Side-chain swaps in a minibinder against a regulator of nucleoside diphosphate kinase

The target was the regulator of nucleoside diphosphate kinase from Devosia.

Target sequence: MPTIIVGEADRHDLLVLAMGGTGHSADAADDLLYELGRAKVVDDRLLPPFVVRMGSTVLATIDENEAQVIRLTYPGEASANAVSIFSPIGTALLGLRAGQTMRWTERNGKRRTVKVHSVSDQIST

Starting binder: LREYLDVAKRPESDARGVLERLRRYLRRRRGPDGPVEALPVEIALVALPAFARLGVSREELERAARAVERGDEREIRRAVIELYERLER

In silico complex, binder last:
């Protein structure tokens, strides 16, 4: 599994939400907490713009589907192409860099693949 | 985001849900020297309101609150682990 990179603010907020929030399963919380526990944590000012973070708009290919635009979001956000951080795809995207592929096996044994083609951040220059 | 900070004011089932997630977290994660090292302070801070909702003693909660006021992350984690272990008995 590739090393993921997470900024300090996202790490803090996501730890708190996974543990204390409602609306997501214990399994989803466990999966996100596992990813956060293995992440390389950097100061937010040092987080490269090509790394997927909360709020990123990502061009990605999931499994053998056509490439699609995904926005990585907190739960309950009503926006086009929103994918929750607590979904399997959302958890897998966090901390990936443009050009990376993530492969994992879901709890039901289904093998999944996501490839990140590009990341559009809120502040790119 | 604020609703998860108010776990103590939420139904008892929400507080028990937090403790279940903490239990699963601690069972799956072991630091080299045990659960105190493995527990992020952010998770410990979420757990404190759940303990308050579930009726741990005022004395125990005040001890944890003093650790929070001092910003002593290791003491915060230790206090939460001790509270967790007592509540699970």

All structures and binding outcomes described here were predicted by a model, and none was measured experimentally.

Round 1 tested L1->F/P40->T in the binder's loops. L1 grazed target D13, and P40 rested on target L15. Computed binding fell sharply, and the variant had no reliable pose. Losing the rigid, nonpolar proline may have loosened the loop, although the two swaps could not be separated.

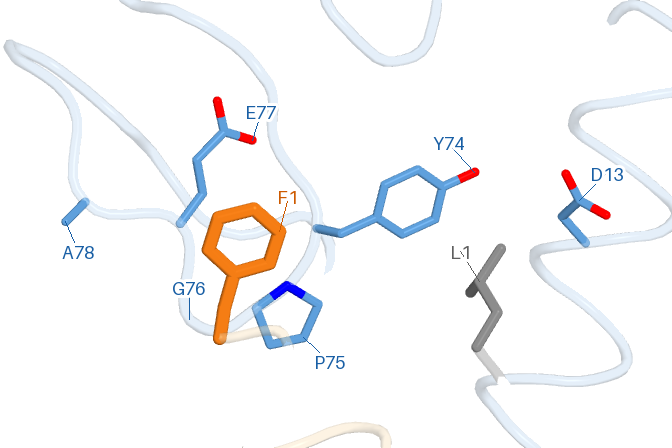
L1->F overlaid on the earlier pose near target D13 and Y74, with the old side chain gray, the new one orange and target residues blue. In every panel, a dashed line is a polar contact in that particular model; the discussion ignores those that don't recur across predictions.

Round 2 applied V18->I/L45->R to the starting binder. V18, in helix 2, lightly touched target M19 and G20, while L45, in helix 3, had no steady contact. The variant was predicted to bind better and became the reference. I18 packed against target G20, R45 stayed free, and binder R21 lost a hydrogen bond to target H24. The extra carbon of isoleucine plausibly closed a small gap.

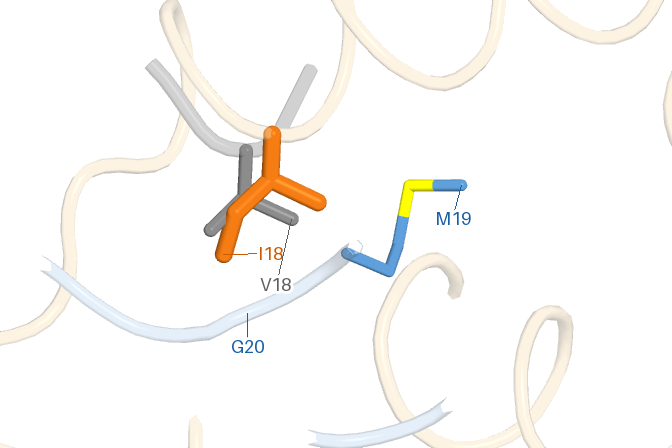
V18->I beside target M19 and G20.

Round 3 combined E12->N/V46->N. Binder E12 lay off the interface, whereas V46, in helix 3, sat against target V16 and M19. The pair was computed to be highly unfavorable. No dependable complex emerged, probably because a polar amide suited this hydrophobic patch less than compact valine did.

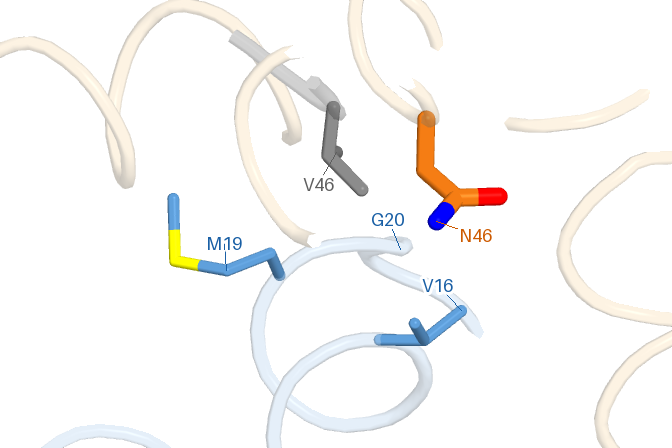
V46->N with target V16, M19 and G20.

Round 4 introduced G71->E/I81->V in a loop and helix 5, where neither residue contacted the target. Computed binding went up, and both swaps entered the reference. The new residues also stayed off the interface, but binder R21 regained its hydrogen bond to target H24 and packed on A29, while binder R28 stopped packing on target D30. The benefit was presumably indirect.

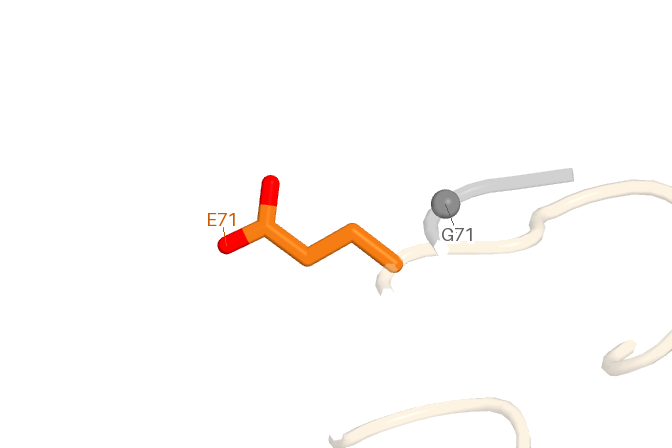
G71->E, with no target residue near enough to show.

Round 5 tried I18->H/R28->I. I18 lay against target M19 and G20. The loop residue R28 formed a salt bridge and a backbone hydrogen bond with target D30 and leaned on Y34. Predicted binding was far worse, with no trustworthy pose. Either added polarity beside the methionine or loss of the charge pair could have been responsible.

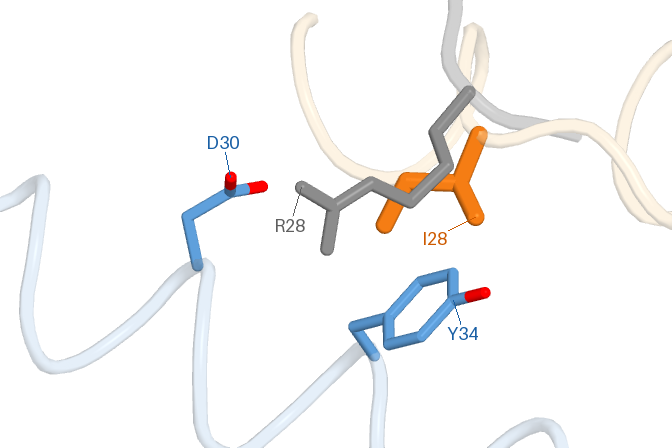
R28->I overlaid on the earlier pose, with target D30 and Y34.

In round 6, I18->V/I43->E shortened the residue touching target M19 and G20 and replaced a helix 3 residue packed on target L15 and M19. Computed binding dropped steeply, and the binder could not be placed with confidence. Since the starting design had accommodated V18, a carboxylate in a hydrophobic site was the likelier cause.

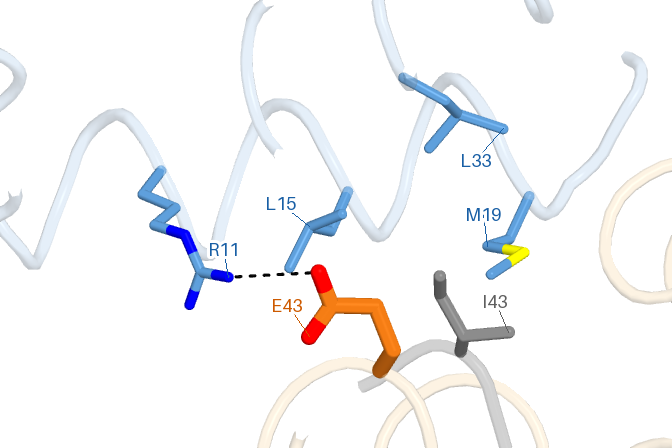
I43->E among target R11, L15, M19 and L33.

Round 7 examined R10->V/Y25->F. The loop residue R10 had no steady contact in the reference, and Y25, in helix 2, covered target M19 and L33. The variant was predicted to bind much worse, and its pose was uncertain. The contacts did not explain this, since phenylalanine retains the aromatic ring.

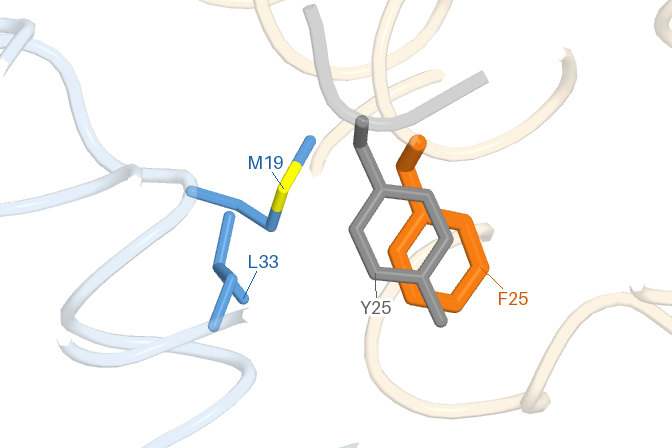
Y25->F next to target M19 and L33.

Round 8 paired L1->R/V46->N. Binder L1 was by then clear of the target, and V46 still met target V16 and M19. This was computed to be strongly unfavorable and gave no credible pose. The resemblance to round 3 pointed to N46, although that swap was never tested alone.

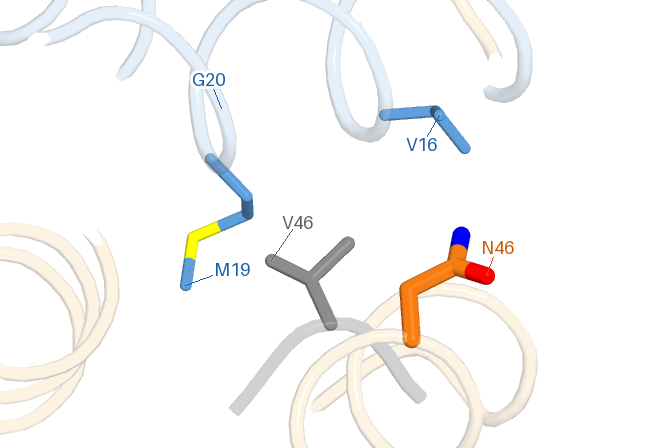
V46->N facing target V16, M19 and G20.

Round 9 made L1->V/E42->D. Binder L1 had no partner, but E42, in helix 3, formed a salt bridge with target R11, hydrogen-bonded to H12 and packed along H12, L15 and V16. Computed binding went far down, leaving the complex poorly defined. Aspartate keeps the charge but is one carbon shorter, so it may have lacked the necessary reach.

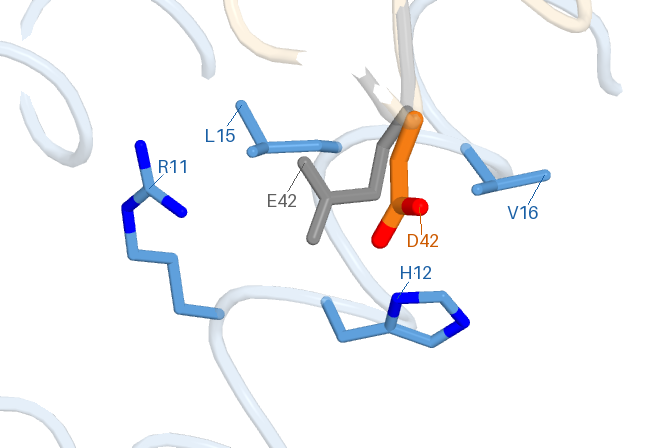
E42->D overlaid on the earlier pose, with target R11, H12, L15 and V16.

Round 10 tested L1->M/R24->K. Binder L1 was free, while R24, in helix 2, touched target A26 and formed a salt bridge with D27. The variant was predicted to bind worse. In a shifted pose, K24 paired with target D30 and M1 brushed target Y74. Binder R10 and D14 gained hydrogen bonds to target T22, but binder R21 lost those to target A18 and H24. The change of salt bridge may have drawn helix 2 out of position.

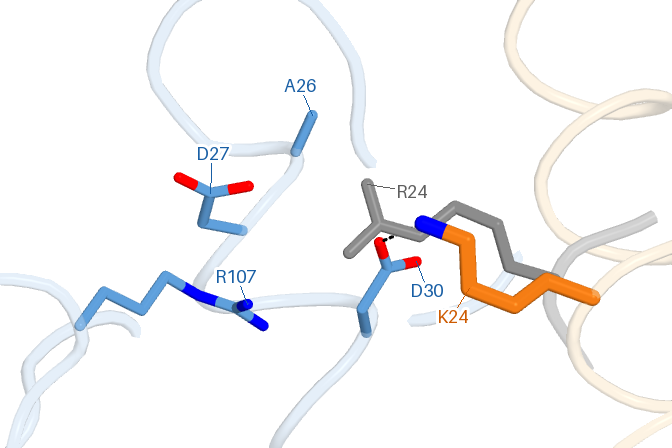
R24->K with target A26, D27, D30 and R107.

Round 11 used R10->V/L26->R, at loop and helix 2 positions without steady target contacts. Computed binding decreased greatly. Neither new residue engaged the target. Binder L22 gained packing on target M19, binder R21 lost packing on target H24, and binder R28 paired with target D31 while nearing the like charge of target R107. These changes suggested an indirect effect but gave no clear cause.

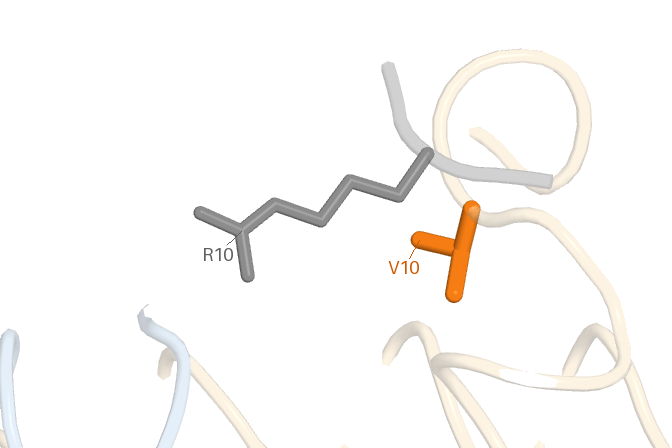
R10->V, with the old binder overlaid on the new pose and no target residue close enough to show.

Round 12 introduced I18->Q/V46->L. Both old residues touched target M19, with I18 also on target G20 and V46 on target V16. The combination was computed to be very unfavorable, and no pose was convincing. Glutamine may have been too polar, or leucine too bulky.

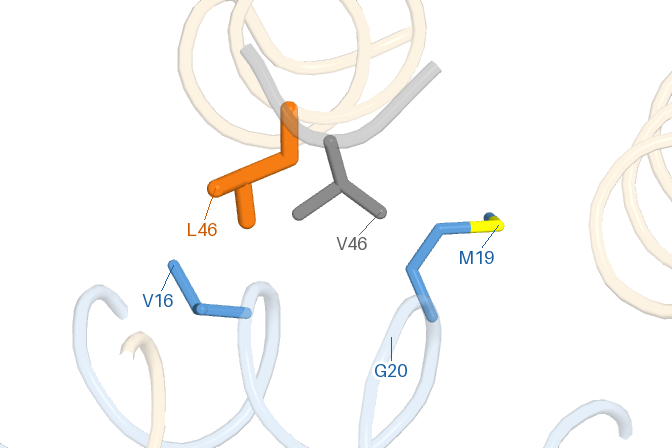
V46->L overlaid on the earlier pose, near target V16, M19 and G20.

In round 13, R24->H/I43->K replaced the arginine contacting target A26 and D27 and the isoleucine on target L15 and M19. Predicted binding fell heavily, without a reliable placement. Histidine probably could not maintain the salt bridge, and lysine, like glutamate earlier, brought charge to a nonpolar surface.

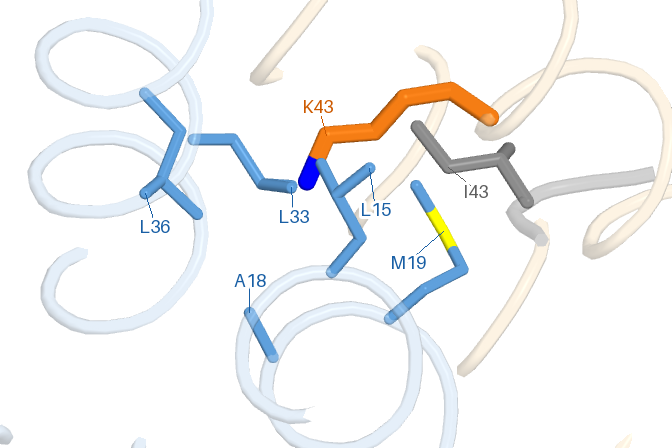
I43->K overlaid on the earlier pose, among target L15, A18, M19, L33 and L36.

Round 14 tried Y25->W/R29->V. Y25 rested on target M19 and L33, and the binder's loop residue R29 had no lasting contact. The variant was predicted to bind far worse and had no well-defined pose. The larger indole may not have fitted where tyrosine did, though size would not explain the phenylalanine result.

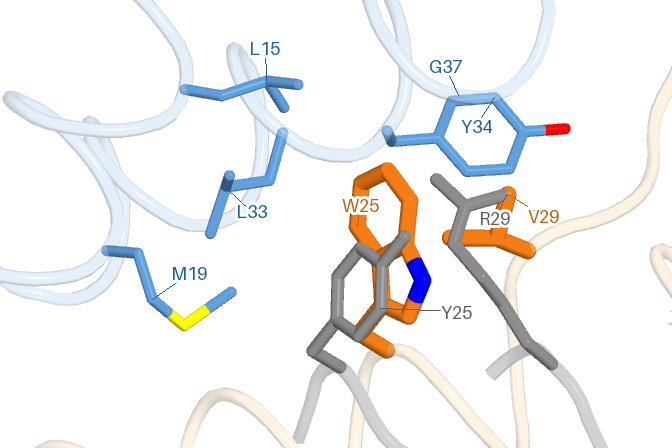
Y25->W/R29->V with target L15, M19, L33 and Y34.

Round 15 combined L1->Y/R21->I. Binder L1 was unengaged. R21, in helix 2, hydrogen-bonded to the target backbone at A18, M19, G21 and H24 and to the H24 side chain, and packed on M19, H24, A26 and A29. Computed binding went down sharply. Y1 stayed free, I21 kept only packing on target M19, A26 and A29, and binder P40 left target L15 as the pose moved. The likely reason was that isoleucine's side chain cannot donate hydrogen bonds to backbone carbonyls as arginine's does.

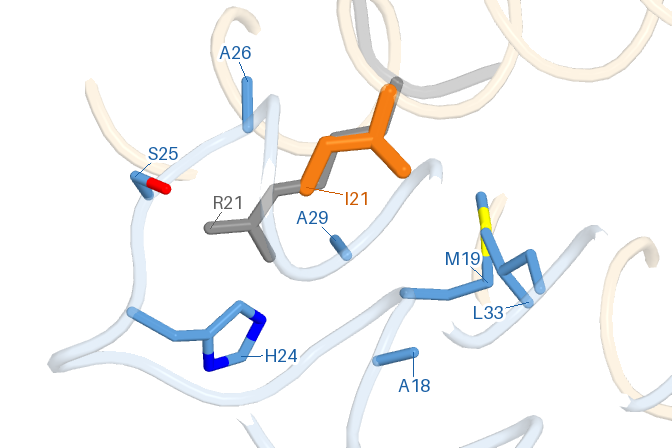
R21->I amid target A18, M19, H24, A26 and A29.

Round 16 made E37->D/A47->V, in a loop and helix 3, where neither residue had steady contact with the target. The pair was computed to be favorable and was carried into the reference. D37 remained off the interface, but V47 reached target M19. The larger side chain plausibly extended the hydrophobic contact, although its effect was not isolated.

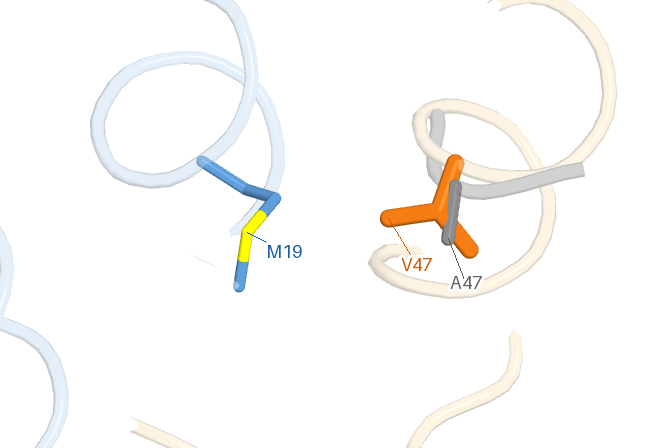
A47->V beside target M19.

Round 17 tested R10->V/V46->R. In the new reference, R10 skimmed target G20 and T22, and V46 lay on target V16 and M19. Predicted binding was much worse. V10 made no steady contact, and R46 touched only target M19. Binder R21 lost its backbone hydrogen bond to target M19 and its packing on H24, and binder Y25 came off target M19. A long, charged residue at position 46 may have disturbed the surrounding interface.

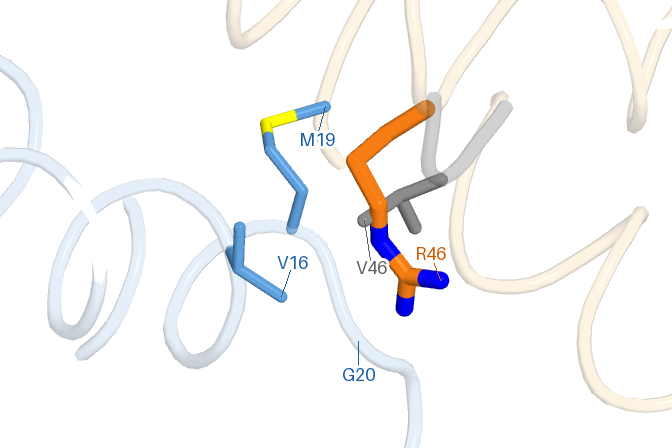
V46->R with target V16, M19 and G20.

The best design was the round 16 variant, which carried V18->I/E37->D/L45->R/A47->V/G71->E/I81->V and was predicted to bind far better than the start.

Final binder: LREYLDVAKRPESDARGILERLRRYLRRRRGPDGPVDALPVEIARVVLPAFARLGVSREELERAARAVEREDEREIRRAVVELYERLER

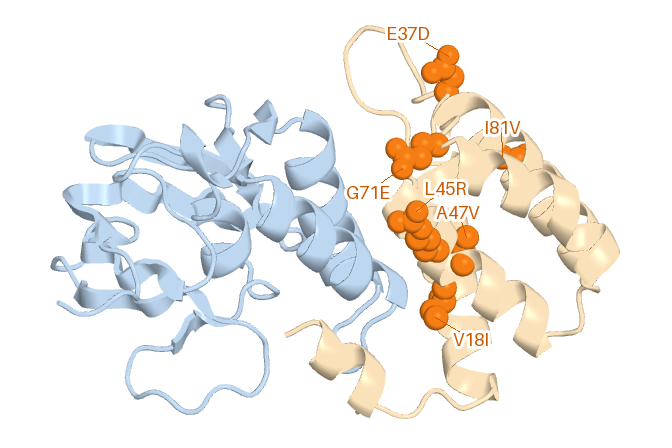
The final complex, with the target pale blue, the binder pale orange and side chains that differ from the start as orange spheres.

Overall, the predictions favored a binder whose helices 2 and 3 enclosed target M19 and the neighboring L15, V16 and L33 in hydrophobic contacts. On the binder, this meant isoleucine at 18 and 43, valine at 46 and 47, tyrosine at 25 and proline at loop position 40. Around that patch, they favored long polar side chains: R21 for the target backbone between A18 and H24, R24 and R28 for target D27 and D30, and E42 for target R11.

Because every swap came paired with another, these preferences remained inferences. The predictions argued against charge at binder position 43, polarity at 18, polar or larger residues at 46, other aromatic rings at 25, replacing P40, and shorter side chains at 21, 24, 28 and 42, even where the charge was kept. R10->V also appeared only in variants predicted to bind much worse. The computed gains came from leaving the main contacts in place, in some cases while slightly enlarging a nonpolar residue beside target M19.